Mutating an antibody Fv against a Brevibacillus lipoyl-binding domain-containing protein

The target is a lipoyl-binding domain-containing protein from Brevibacillus.

Target sequence: MGLRYDVISPFAGAIERILFRTGERVHEGEVIFTLVDGQKSIDILAPVSGIIDAVEVERGDLVIASMILASIMLRYECERT

Starting Fv, with heavy (H:) and light (L:) chains each numbered sequentially: VH: QVQLQESGPGLVKPSETLSLTCTVSGFSISISLWHWVRQAPGKGLEWLGVIFSGGYTQYNTPFTSRLTISVDTSKNQFSLKLSSVTAADTAVYYCADDEPGALEHWGQGTLVTVSS VL: EIVLTQSPDFQSVTPKEKVTITCRASQSVSKNLHWYQQKPDQSPKLLIKHASNLQSGIPSRFSGSGSGTDFTLTINSLEAEDAATYYCQQNYDYPYTFGQGTKLEIK

Backbone model:
Amino acid sequence: MGLRYDVISPFAGAIERILFRTGERVHEGEVIFTLVDGQKSIDILAPVSGIIDAVEVERGDLVIASMILASIMLRYECERT
Amino acid sequence: QVQLQESGPGLVKPSETLSLTCTVSGFSISISLWHWVRQAPGKGLEWLGVIFSGGYTQYNTPFTSRLTISVDTSKNQFSLKLSSVTAADTAVYYCADDEPGALEHWGQGTLVTVSS
Amino acid sequence: EIVLTQSPDFQSVTPKEKVTITCRASQSVSKNLHWYQQKPDQSPKLLIKHASNLQSGIPSRFSGSGSGTDFTLTINSLEAEDAATYYCQQNYDYPYTFGQGTKLEIK
């Protein structure tokens, strides 16, 4: 079982942009989502490098704090034999 | 491919509510962001606001007290209501999609005249 | 609110000439700057997205450049059909804003 990291929303808001799709590689610190809360867009960053395993939201969705937005799998290929 | 079409009355009396509907085809309105923009005769483009498919809205500052944008997913439509209109609200009104942040597909526009 | 200032407001140009239109933002908008063409009695048409990405179906004589606060739309070898008003628009912050427009006329 490889490490799986959830990308969570830090607060309530609306999903404005989704910059990565399932299967794409992401590096720590890259913007995966933008979230609008009141007057400005806020970047949601990748917490780790890896492969986007799932994206749980669509553009325009309302989200709440601690909601899972996506999951990232750390290096998957090392577990193949 | 996405198509948008504005509909509604072309003449509205002062102090009444301007009401327009945008019908979206070729894409589900339950995803993405949906915009209204207007253009007074001989003037530039003015962004009015956006509705996120989930219901969140952002309105341009001068319109926050008068503007309501809403979505009807069963009809694949989103709507504009602008209350307490004056002659300054006479304009061509456009609906548009969001790709992201750029407005790629626009309706043909509908002229709304505010007059007694 | 981010103000976009276009230059020039108006220009009368001869076909085949190069035209340059600028857009300056009151604060950085990164590459969140888009260009539109609007012909009389028509809806705006997206030309360039994210400062430099030419949209499908737009002639290659159109190009865009810039980042931050200073952006340029260039039309190489202007054609008569390019007579229109051109707008820049930012989506870096709400409210979205447009420049005041640049009207090009053919001599």

Every structure and binding effect described here comes from computation, not measurement.

Round 1. H:S32H is predicted to leave the Fv a far weaker binder. In the starting design, our first template, this CDR-H1 serine makes a backbone-to-backbone hydrogen bond with target R59 and also bonds to it through its hydroxyl. The histidine variant cannot be placed reliably, suggesting that its ring is too bulky where the backbones meet. Serine stays.

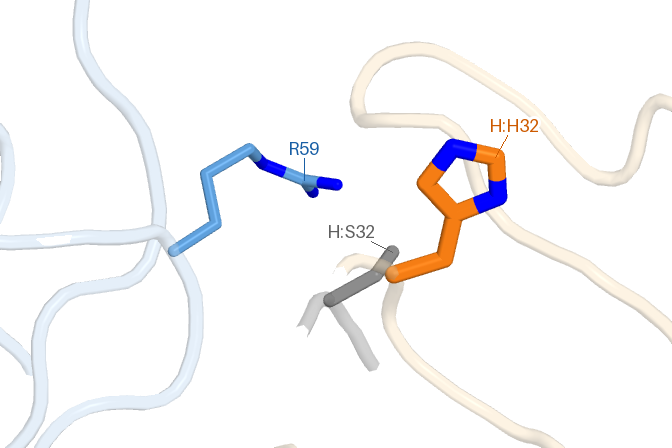
H:S32H overlaid on the template pose near target R59, with the old side chain gray, the new one orange and target residues blue. Each close-up shows one of several predicted models, with close polar atoms joined by dashes; the text counts only contacts that most of the models share.

Round 2. For H:S32G, predicted affinity improves over the template. Glycine gives up the side-chain hydrogen bond to target R59 but keeps the backbone one. Room for a close approach may matter more here than the hydroxyl does. The mutation joins the template.

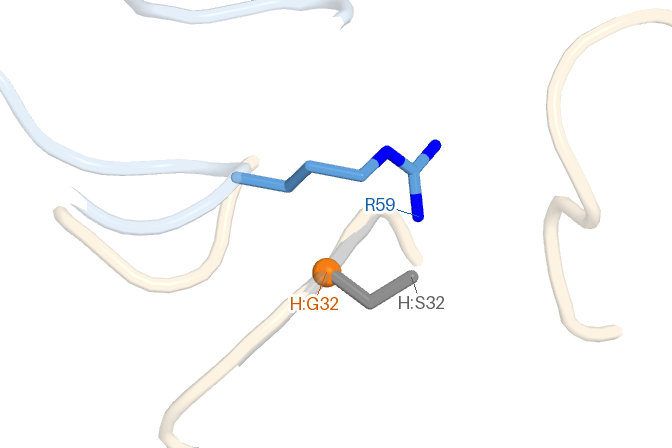
H:S32G beside target R59.

Round 3. We can call H:G32A with H:F52Y a heavy loser for predicted binding. In the template, H:G32 bonds to the backbone of target R59, while H:F52 in CDR-H2 rests against target A14, I15, E16, V36 and G60. The variant has no dependable pose. Either the added methyl or the added hydroxyl could crowd the interface, and the pair is discarded.

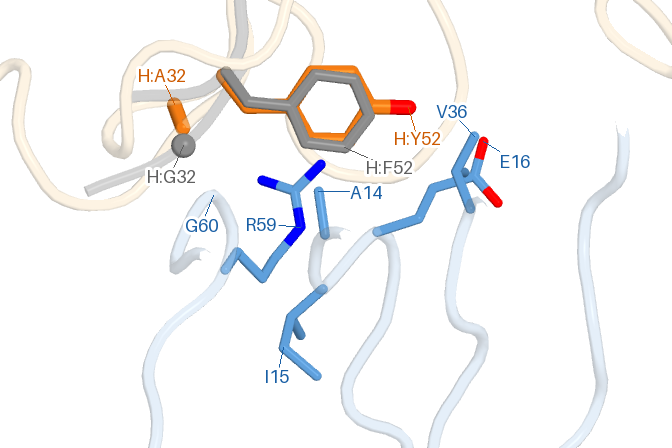
H:G32A and H:F52Y overlaid on the template pose, with target A14, I15, E16, V36, R59 and G60.

Round 4. Carrying H:F52W, the Fv is expected to bind much more weakly than the template. Tryptophan is still aromatic, yet no convincing complex emerges. The patch around target A14 and V36 seems to select for the shape of phenylalanine, which is retained.

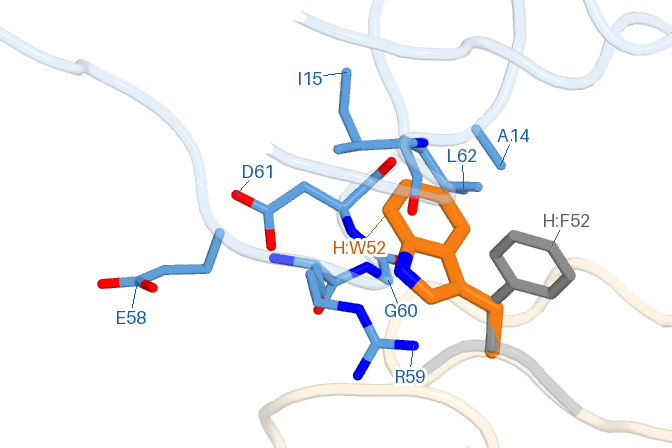
H:F52W overlaid on the template pose, with target A14, I15 and E58 through L62.

Round 5. Following H:L33P, the complex shows severely impaired binding in the model. This CDR-H1 leucine only grazes target I15, E16, R59 and G60, so lost packing hardly explains why the pose becomes uncertain. Proline restricts the backbone and may distort the loop beside H:G32. The template is unchanged.

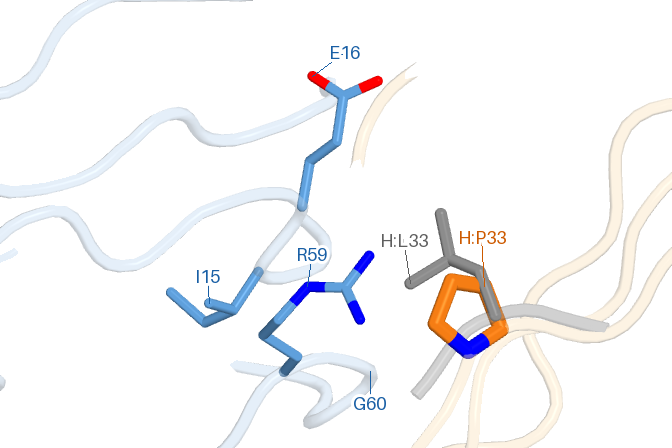
H:L33P overlaid on the template pose, with target I15, E16, R59 and G60.

Round 6. Introducing H:D98S sharply lowers predicted affinity. The CDR-H3 aspartate holds target R59 through a salt bridge and a backbone hydrogen bond, whereas the serine variant has no trustworthy placement. Losing the negative charge beside an arginine is the likely cost, and aspartate stays.

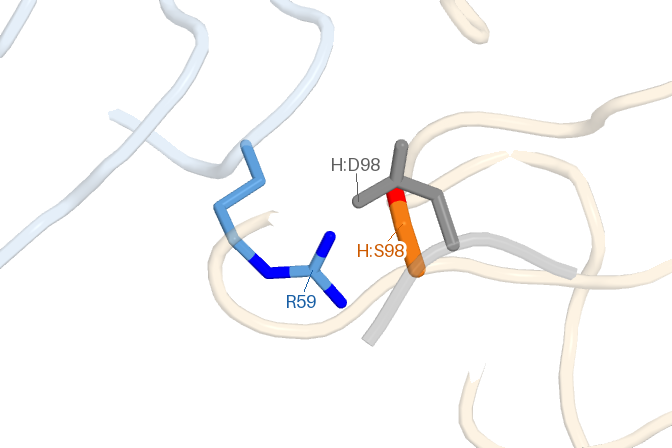
H:D98S beside target R59.

Round 7. H:P100Q with L:N53E is predicted to leave the Fv a stronger binder. In CDR-H3, proline's packing against target R17 and R59 gives way to a glutamine hydrogen bond with the backbone of target I18. H:D98 switches its salt bridge from target R59 to R17, L:Y96 gains a hydrogen bond to target R17, and L:Y94 loses contact with target V36. Position L:53, in CDR-L2, makes no lasting contact before or after. The contacts point toward the glutamine, but neither mutation is tested alone. Both enter the template.

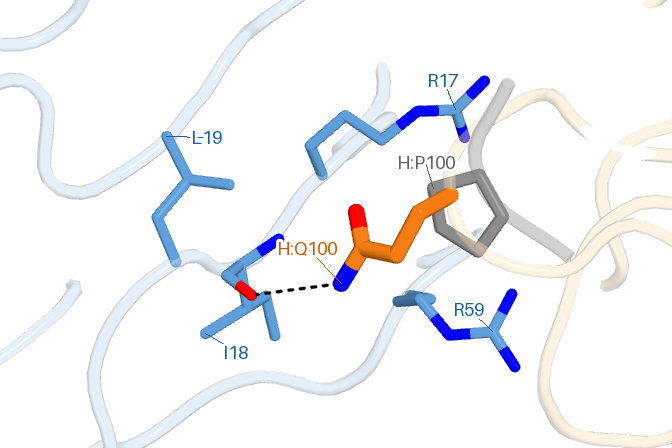
H:P100Q with target R17, I18, L19 and R59.

Round 8. For H:D98Y, computed affinity falls far below the template's. Tyrosine keeps the backbone hydrogen bond to target R59 but replaces the salt bridge to R17 with packing. The Fv shifts, losing the bonds from H:Q100 to target I18 and from L:Y96 to target R17. As with serine, a neutral side chain appears a poor substitute for the acid, which is kept.

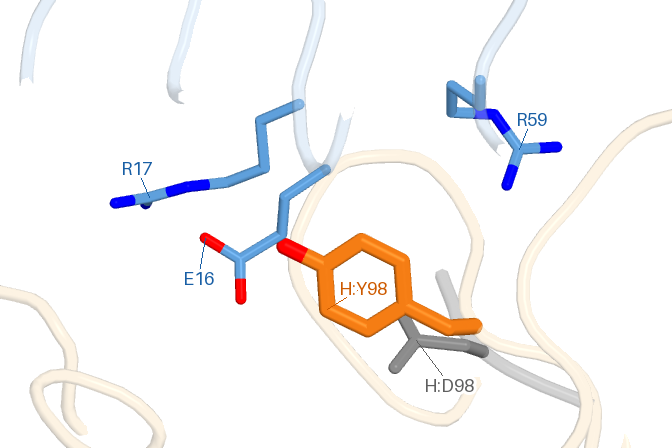
H:D98Y with target E16, R17 and R59.

Round 9. We can call H:L33H with H:F52T a loser for predicted binding, by a wide margin. In the template, the leucine now lies against target R59, and the phenylalanine covers the patch around target A14 and V36. The variant yields no reliable pose. Threonine is probably too small to cover that surface, although histidine may share the blame. Neither is carried forward.

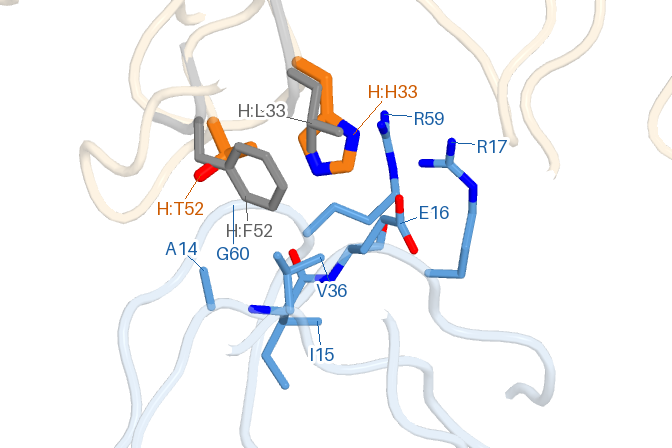
H:L33H and H:F52T overlaid on the template pose, with target A14 through R17, V36, R59 and G60.

Round 10. Carrying H:G32D, the Fv is expected to be a far weaker binder than the template. Aspartate keeps the backbone bond to target R59 and adds packing and a salt bridge there. H:D98 also gains a bridge to target R59, while H:Q100 and L:Y94 pick up packing against target R17 and V36, respectively. These gains do not explain the result. Crowding, or the cost of stripping water from the charge, may outweigh them. Glycine stays.

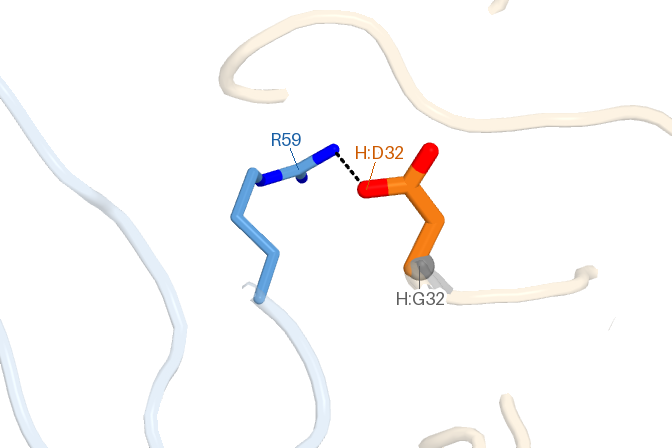
H:G32D beside target R59.

Round 11. Following H:Y56A, the modelled complex shows greatly impaired binding. This CDR-H2 tyrosine lies over target A14 and V36 and hydrogen-bonds to the backbone of target G38. Alanine has neither ring nor hydroxyl, which plausibly explains why the variant cannot be positioned with confidence. The mutation is dropped.

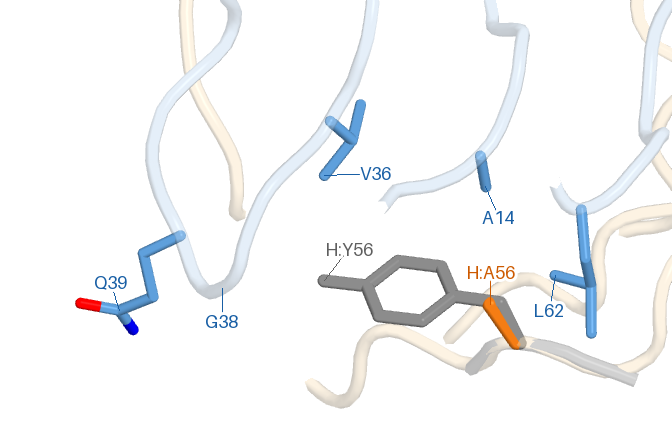
H:Y56A overlaid on the template pose, with target A14, V36, G38, Q39 and L62.

Round 12. Introducing H:S53D greatly lowers computed affinity. In the template, this CDR-H2 serine only brushes target R59, G60 and D61, and with aspartate the pose is uncertain. A carboxylate may be repelled by target D61 or by nearby backbone carbonyls. Serine is retained.

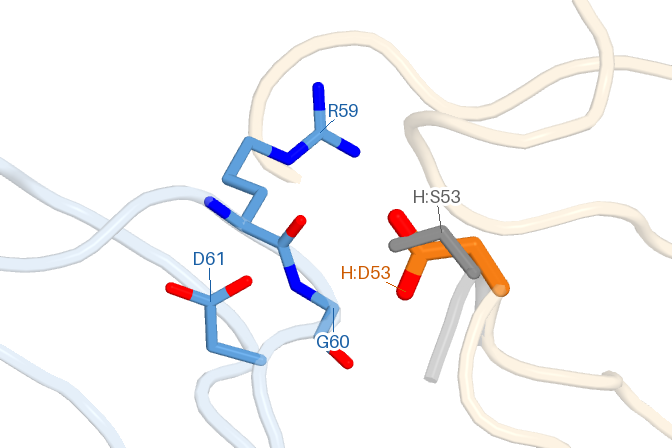
H:S53D with target R59, G60 and D61.

Round 13. H:G32E with H:G101Q is predicted to leave the Fv a much weaker binder. Glutamate keeps the backbone bond to target R59 and adds packing and a salt bridge. In CDR-H3, glutamine presses against and hydrogen-bonds to target R17, which glycine scarcely reached. H:D98 swaps target R17 for R59 and L:Y94 regains target V36, while the bonds from H:Q100 to target I18 and from L:Y96 to target R17 disappear. The new side chains may displace a better arrangement, though their effects cannot be separated. Both are discarded.

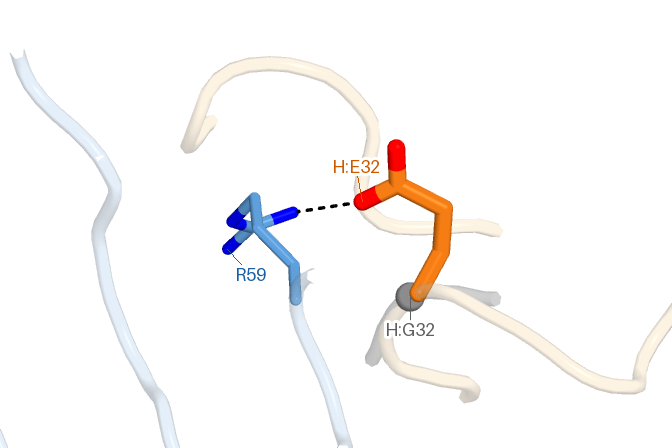
H:G32E beside target R59.

Round 14. For H:Y56T, predicted affinity is greatly diminished versus the template, and no dependable pose emerges. Threonine offers a hydroxyl but is probably too short to reproduce tyrosine's contacts with target A14, V36 and G38. Together with the alanine result, this suggests that the ring's surface and reach matter. Tyrosine stays.

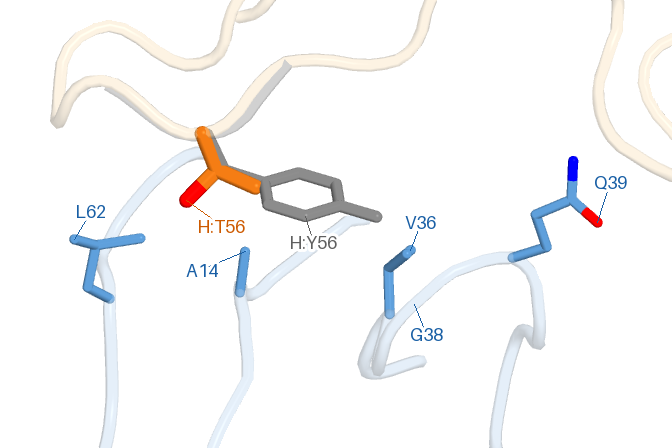
H:Y56T overlaid on the template pose, with target A14, V36, G38, Q39 and L62.

Round 15. We can call H:Q58V a winner for predicted binding. This CDR-H2 position trades a hydrogen bond with the backbone of target G38 for packing against target Q39, which L:Y94 now touches too. A compact nonpolar side chain may fit this target loop better than a flexible polar one. The mutation is kept.

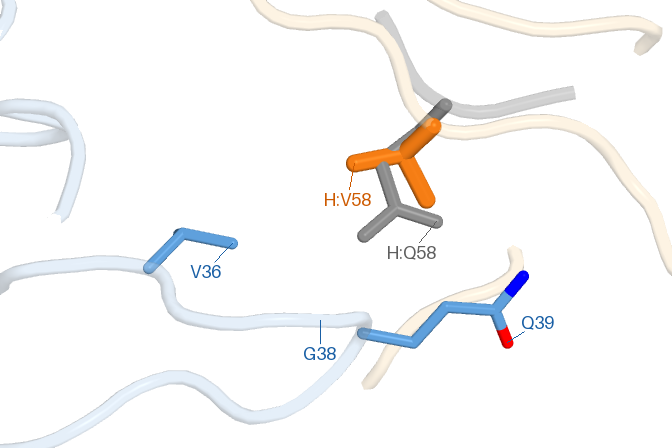
H:Q58V with target V36, G38 and Q39.

The best design overall combines H:S32G, H:Q58V, H:P100Q and L:N53E. It is predicted to bind far better than the start, and its interface is modelled with confidence.

Final sequence: VH: QVQLQESGPGLVKPSETLSLTCTVSGFSISIGLWHWVRQAPGKGLEWLGVIFSGGYTVYNTPFTSRLTISVDTSKNQFSLKLSSVTAADTAVYYCADDEQGALEHWGQGTLVTVSS VL: EIVLTQSPDFQSVTPKEKVTITCRASQSVSKNLHWYQQKPDQSPKLLIKHASELQSGIPSRFSGSGSGTDFTLTINSLEAEDAATYYCQQNYDYPYTFGQGTKLEIK

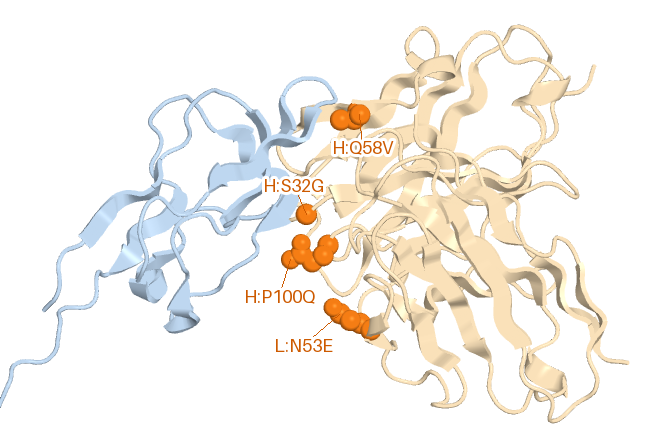
The final complex, with the target pale blue, the Fv pale orange and side chains that differ from the start as orange spheres.

The predictions favor a binder that lays its backbone against target R59 and G60, here through H:G32 and H:G54, with the small, neutral H:S53 bonding to the backbone of target R59. Beside these, they favor phenylalanine at H:52 and tyrosine at H:56 over target A14 and V36, and a compact valine at H:58 against target Q39. L:Y94, never mutated here, adds contacts with target E16, V36 and Q39.

Near the target's arginines, the predictions favor an acid at H:98, which pairs with target R59 in the final model and with R17 in some earlier ones. H:Q100 and L:E53 are supported only as a pair, and neither shows a steady contact in the final complex.

The changes predicted to be costly are bulk or negative charge at H:32, proline at H:33, an acid at H:53, a larger ring at H:52, a short side chain at H:56 and loss of charge at H:98. Where the backbones meet, the models prefer a close, uncrowded fit even to an extra salt bridge.